The site on this bacterial Rrf2 family transcriptional regulator poses a problem of mixed chemistry. Exposed proline and valine side chains lie beside arginines, a lysine, an aspartate and a glycine-rich loop, so a binder has to cover nonpolar surface while accommodating charges and backbone polar groups.

Target sequence: MSFDSRLSSVLHLLLHLMETQNAIPSDRLAAALNSNPVVVRRTMAGLRDAGLVSSEKGHGGGWRLACDPAHTTLLDVYRALGSPTLFALGNRSERPTCLVEQAVNAALNDTLQQAEALITAQLQALTLTALASDFQFRLKQAQSNQTLCAPQENPHAL

Starting design, a 90-residue minibinder: GEEELEELYRNDPDYRFLYEKSRRVFGPDIGLENIPPEMVRVLRRIIPRLRELSAEDYYAFMTEVTNYYDGDDYDISDEELEAILRRAEA

Modelled complex:
Amino acid sequence: MSFDSRLSSVLHLLLHLMETQNAIPSDRLAAALNSNPVVVRRTMAGLRDAGLVSSEKGHGGGWRLACDPAHTTLLDVYRALGSPTLFALGNRSERPTCLVEQAVNAALNDTLQQAEALITAQLQALTLTALASDFQFRLKQAQSNQTLCAPQENPHAL
Amino acid sequence: GEEELEELYRNDPDYRFLYEKSRRVFGPDIGLENIPPEMVRVLRRIIPRLRELSAEDYYAFMTEVTNYYDGDDYDISDEELEAILRRAEA
Repeated sequence: MSFDSRLSSVLHLLLHLMETQNAIPSDRLAAALNSNPVVVRRTMAGLRDAGLVSSEKGHGGGWRLACDPAHTTLLDVYRALGSPTLFALGNRSERPTCLVEQAVNAALNDTLQQAEALITAQLQALTLTALASDFQFRLKQAQSNQTLCAPQENPHAL
Repeated sequence: GEEELEELYRNDPDYRFLYEKSRRVFGPDIGLENIPPEMVRVLRRIIPRLRELSAEDYYAFMTEVTNYYDGDDYDISDEELEAILRRAEA
């Protein structure tokens, strides 16, 4: 799973867990993400350690939501993932010796800080419940069209 | 952490087998952290049979084991492991 898609994939997993009271095993979650169960289990274990999901062992076991989705924000999820770096920009040298390189690095850092602040604010403003409600609305529109996968012009990847 | 897993990889041929076959079968996203040390302890007795599995059968076996361990509970009996292995071989 690429670094850029971790938050999106995790939100996708959490939305699936919100659809049912039943625990969902890692292989069913992996099918939803076009991934494999070994990697998904590791991801889910990390979310459990962060308090977002809980697990049941054995046959018929799996994962279920352990947070209150009405009070859990997308920022909470992002921080549970370790606040992964979103950008691969910046200084190749920790101590550049050229004034031009120093000025470029300062401008990039400031821009990245402002971008991260904007992203953080947007993630804080949206709960898992609000995200799920938007998906349910979009699913119902797709079902009334009797075409669930093909004609969506702006599908959510979450 | 990571240093302990790398030490295990270097020194435990059963751990190394599970990691390497899992990486071949499930793909390059498999890291050392995806094979917990407790999994090696539980699976050690059947590793010779796991070495003989095709990629398809290994995938089926490890998928069932992973579902069983979703709770980080490695208390799976030898009898249940045998049942999982026979289903994967069929």

All structures and binding outcomes here come from computation, and none is measured. Each mutant is built on, and compared with, the working design, meaning the best one so far.

## Mutant 1: Asn67→Gly

Asn67→Gly, scored against the target, gives a predicted loss in affinity. In the binder's fourth helix, Asn67 hydrogen-bonds to the backbone of target Ser26 and Asp27 and to the Asp27 side chain. The mutant cannot be placed reliably on the target, plausibly because glycine has no amide side chain to make these bonds.

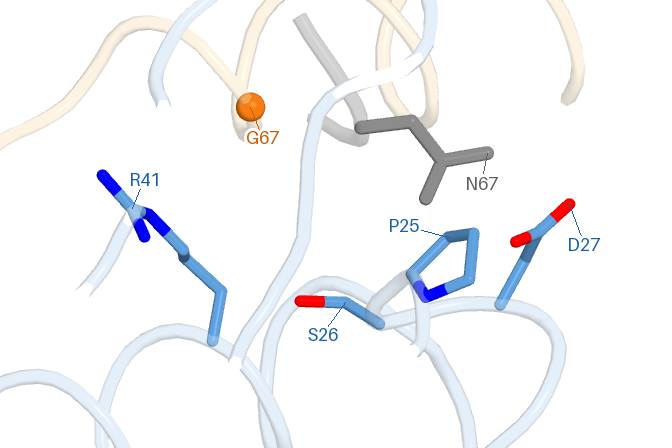
Asn67→Gly near target Ser26 and Asp27, with the old side chain gray, the new residue orange and target residues blue. Here and below, any dashes link polar atoms that lie close in one sampled model; the text follows the consensus of the predictions, so the two can differ.

## Mutant 2: Tyr59→Leu and Asn67→Trp

Once Tyr59→Leu and Asn67→Trp are in the sequence, predicted affinity is lower. Tyr59, also in the fourth helix, only grazes target Pro37, whereas Asn67 has the hydrogen bonds just described. Losing those is the likelier cause, but the mutations are not separated and no dependable complex emerges.

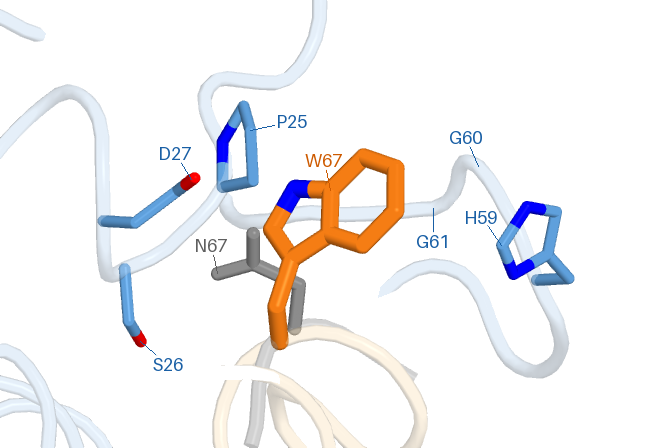
Asn67→Trp beside target Pro25, Ser26, Asp27 and His59.

## Mutant 3: Phe26→Thr

Phe26→Thr is predicted to leave the binder less able to bind. From the second helix, Phe26 lies against target Asn36, Pro37 and Val38. The mutant's placement is uncertain, but threonine is probably a poor substitute for a broad nonpolar ring.

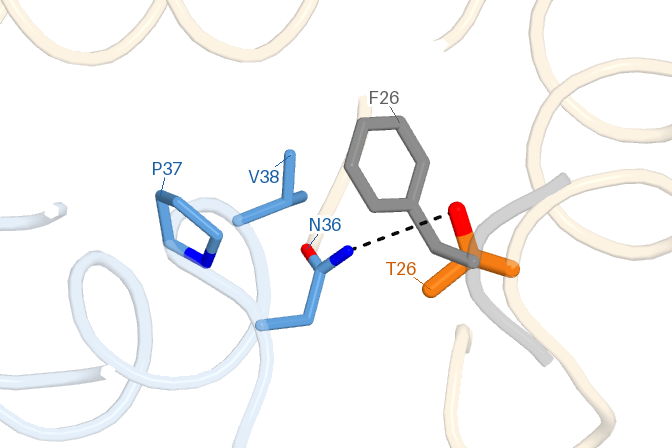
Phe26→Thr with target Asn36, Pro37 and Val38.

## Mutant 4: Asn34→Asp and Gly71→Phe

The modelled complex bearing Asn34→Asp and Gly71→Phe is likely tighter than the working design's. Both loop positions previously only skim the target. Now Asp34 rests on target Val39 and Phe71 on target Arg41. Binder Thr66 gains a backbone hydrogen bond to target Ser26 and contact with Val38, and binder Tyr68 reaches target Pro25, although binder Asp70 gives up its hydrogen bonds to target Ser26 and Trp63. The added surface contact may explain the gain, but neither mutation can be credited alone. Both are carried forward.

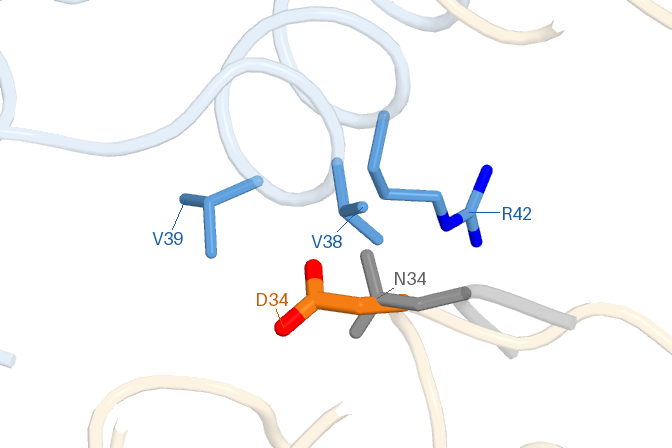
Asn34→Asp beside target Val38, Val39 and Arg42.

## Mutant 5: Thr66→Phe

The Thr66→Phe mutant is expected to bind less avidly than the working design. Phenylalanine at this fourth-helix position still meets target Val38 and Arg41, but the backbone hydrogen bond to Ser26 disappears, as does binder Tyr68's contact with target Pro25. The ring may be too bulky to let the helix sit as before.

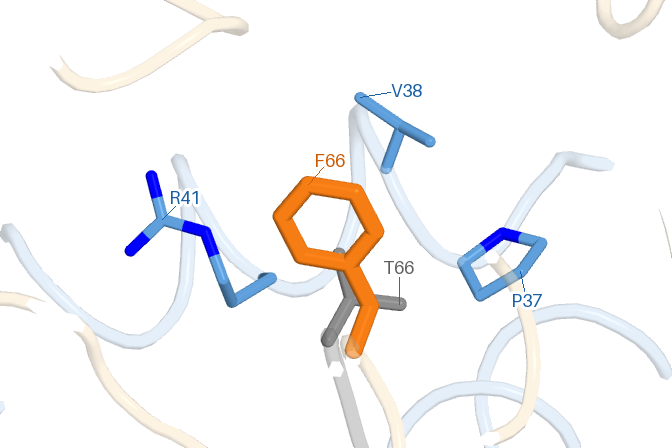
Thr66→Phe among target Pro37, Val38 and Arg41.

## Mutant 6: Tyr69→Phe

Tyr69→Phe gives a computed loss in affinity. Tyr69, at the end of the fourth helix, touches target Gly58, and without its hydroxyl the binder finds no trustworthy position. The tyrosine shows no hydrogen bond here, so the contacts leave the loss unexplained.

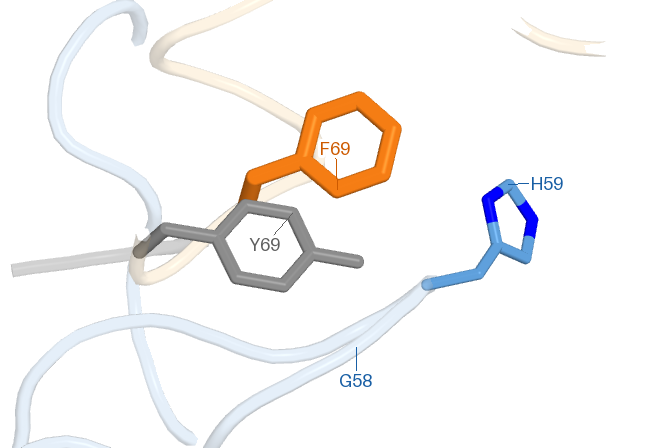
Tyr69→Phe near target Gly58 and His59.

## Mutant 7: Thr66→Val

With Thr66→Val in the sequence, predicted affinity is higher. Valine keeps the backbone hydrogen bond to target Ser26 and the contacts with Val38 and Arg41, and adds Pro37. Replacing a hydroxyl with a methyl preserves the small branched shape and probably suits this nonpolar patch better. Val66 joins the working design.

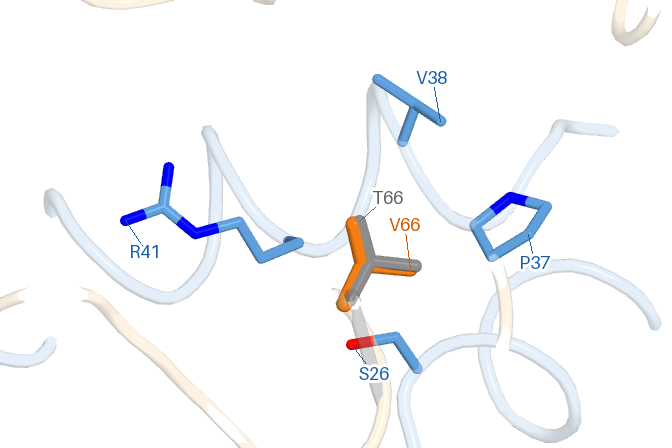
Thr66→Val with target Ser26, Pro37, Val38 and Arg41.

## Mutant 8: Val66→Phe and Asn67→Trp

Together, Val66→Phe and Asn67→Trp are predicted to leave the binder far less able to bind. Phe66 loses valine's contacts and only brushes target Arg41. Trp67 lies against target Pro37 and Val38 and bonds to Ser26 through its own backbone, but asparagine's hydrogen bonds to Asp27 are gone. Adjacent large rings seem to shift the helix, though their shares of the loss are unknown.

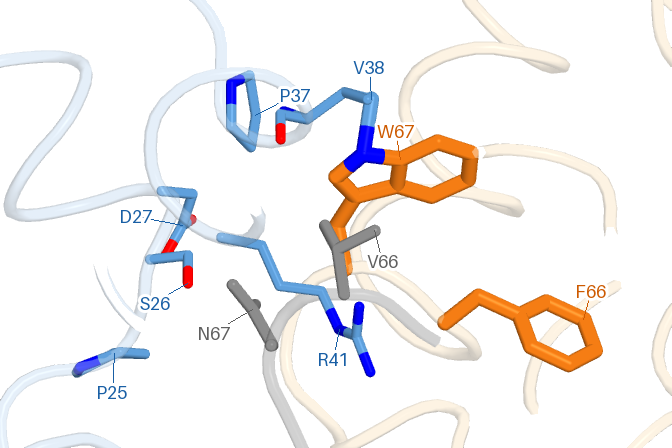
Val66→Phe and Asn67→Trp with target Ser26, Asp27, Pro37, Val38 and Arg41.

## Mutant 9: Val65→Ala and Asp72→Glu

With Val65→Ala and Asp72→Glu, the modelled complex is likely tighter. Position 65, in the fourth helix, makes no lasting target contact either way. In the following loop, Glu72 keeps the salt bridge to target Arg48 without aspartate's close approach to the like-charged target Asp49. Binder Glu64 also gains a hydrogen bond to target His59. Relieved repulsion is a reasonable explanation, although an indirect effect of Ala65 cannot be excluded. Both mutations stay.

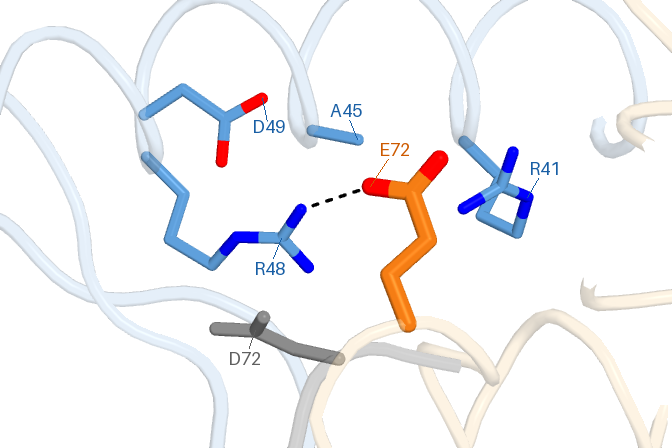
Asp72→Glu near target Arg48 and Asp49.

## Mutant 10: Asp29→Asn

The Asp29→Asn mutant is predicted to bind about as well as the working design. Either side chain at this loop position only skims target Asn36 and Val39, so the charge appears to matter little. Asp29 remains.

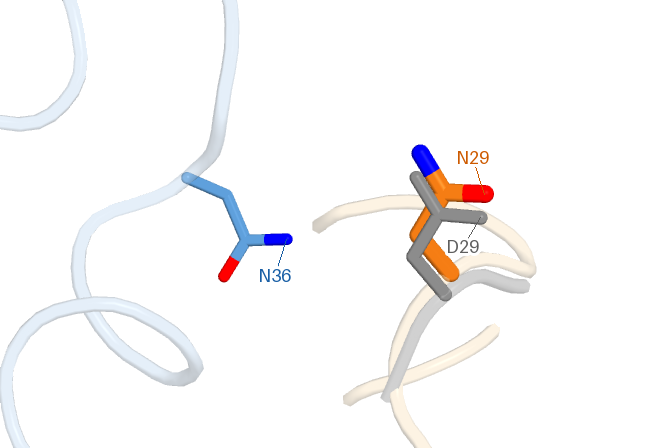
Asp29→Asn next to target Asn36.

## Mutant 11: Asp70→Phe

Asp70→Phe brings a predicted gain in affinity. Asp70, just past the fourth helix, has a salt bridge to target Arg48 and hydrogen bonds to Ser55 and Arg41, while Phe70 merely grazes Arg41. Its own contacts therefore do not explain the gain. The benefit may come from rearrangement: binder Phe71 moves from target Arg41 onto Ser55 and Glu56, and binder Glu33 forms a salt bridge with target Arg42. Phe70 is carried forward, even though Val66 loses its backbone bond to target Ser26.

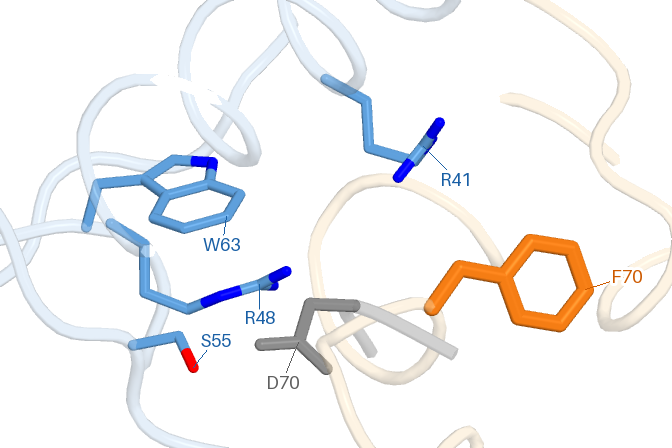
Asp70→Phe with target Arg41, Arg48, Ser55 and Trp63.

## Mutant 12: Tyr69→Phe

Once Tyr69→Phe is in this newer sequence, predicted affinity is much lower. Tyr69 now leans on target Lys57, whereas Phe69 holds no stable contact, and binder Asn67 loses its hydrogen bonds to target Asp27. As in mutant 6, the hydroxyl seems to help position the binder, though how is unclear.

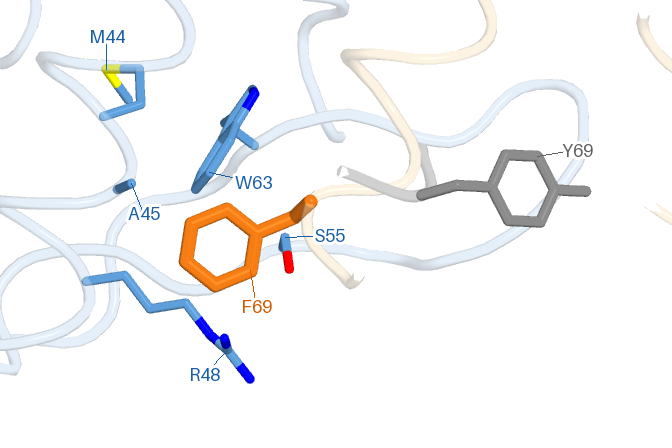
Tyr69→Phe with target Arg48, Ser55 and Trp63, the old binder overlaid on the new pose.

## Mutant 13: Asn67→Met

Asn67→Met is expected to leave the binder far less able to bind. Methionine reaches target Leu29, Pro37 and Val40 and bonds to Ser26 through its backbone, but the hydrogen bonds to Asp27 vanish. Binder Tyr68 also leaves target Pro25 and Gly61. Taken with the glycine and tryptophan mutants, this suggests that nonpolar contact cannot replace the amide's bonding.

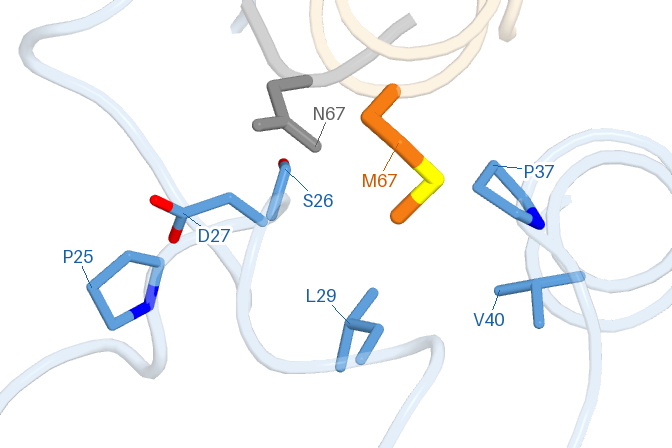
Asn67→Met among target Ser26, Asp27, Leu29, Pro37 and Val40.

## Mutant 14: Phe26→Arg

The modelled complex bearing Phe26→Arg is likely far looser. The ring's contacts with target Asn36, Pro37 and Val38 give way to an unresolved binding arrangement. A flexible, charged side chain probably covers this largely nonpolar surface poorly.

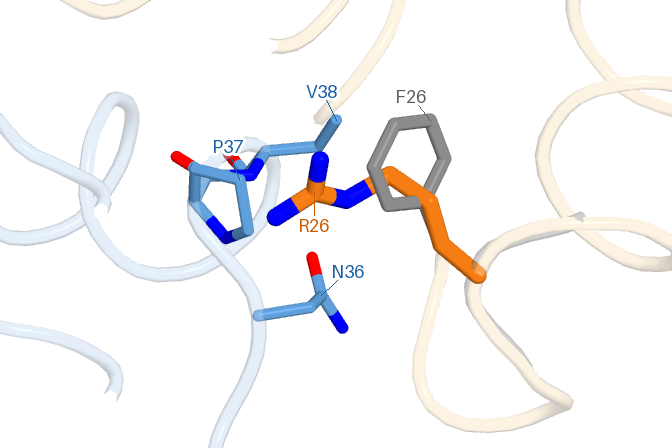
Phe26→Arg near target Asn36, Pro37 and Val38, with the mutant overlaid on the earlier design's pose.

## Mutant 15: Phe26→Gln and Asp75→Trp

The mutant with Phe26→Gln and Asp75→Trp is predicted to bind far less avidly, and its placement is unreliable. It gives up both the ring over target Pro37 and Val38 and the loop carboxylate that forms a salt bridge with target Lys57. The result fits the other polar replacements of Phe26, but either mutation could contribute.

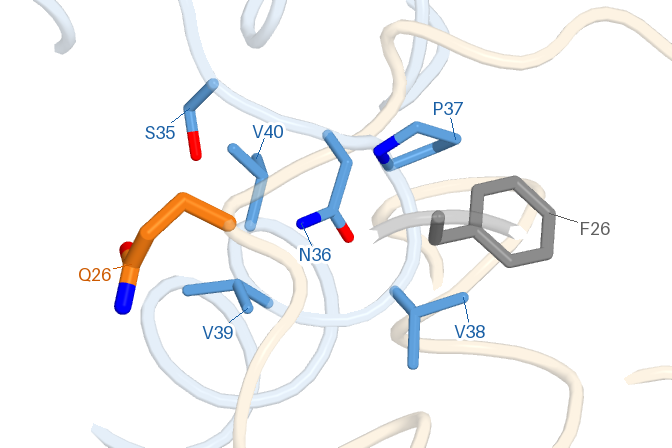
Phe26→Gln near target Asn36, Pro37 and Val38, with the mutant overlaid on the earlier design's pose.

## What the target asks of a binder

The best design overall is mutant 11, which carries Asn34→Asp, Val65→Ala, Thr66→Val, Asp70→Phe, Gly71→Phe and Asp72→Glu. It is predicted to bind far better than the start, with a confidently modelled interface.

Final sequence: GEEELEELYRNDPDYRFLYEKSRRVFGPDIGLEDIPPEMVRVLRRIIPRLRELSAEDYYAFMTEAVNYYFFEDYDISDEELEAILRRAEA

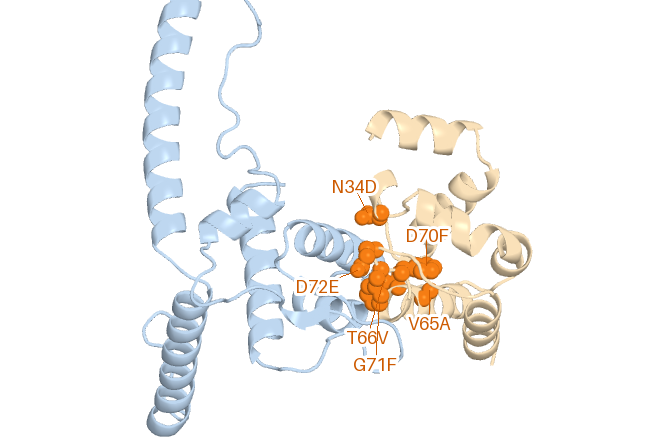
The final complex, with the target pale blue, the binder pale orange and side chains that differ from the start as orange spheres.

The predictions favor nonpolar cover for target Pro37 and its neighbors, using an aromatic ring at binder position 26 and a small branched side chain at 66. They favor asparagine at 67 for hydrogen bonds to target Ser26 and Asp27, tyrosine at 69 beside Lys57, and phenylalanine over aspartate at 70, apparently for indirect reasons.

Other features of the best model are not tested singly. Binder Tyr68 lies along the glycine-rich loop, and Phe71 spans target Ser55 to Lys57 and Trp63. Acidic side chains answer the target's positive charges: Glu33 and Asp34 pair with Arg42, Glu72 with Arg48, and Asp75 and Glu80 with Lys57.

The predictions argue against polar or charged replacements at binder position 26, a bulky ring at 66, giving up the amide at 67 and removing the hydroxyl at 69. More tentatively, they disfavor a carboxylate close to target Asp49.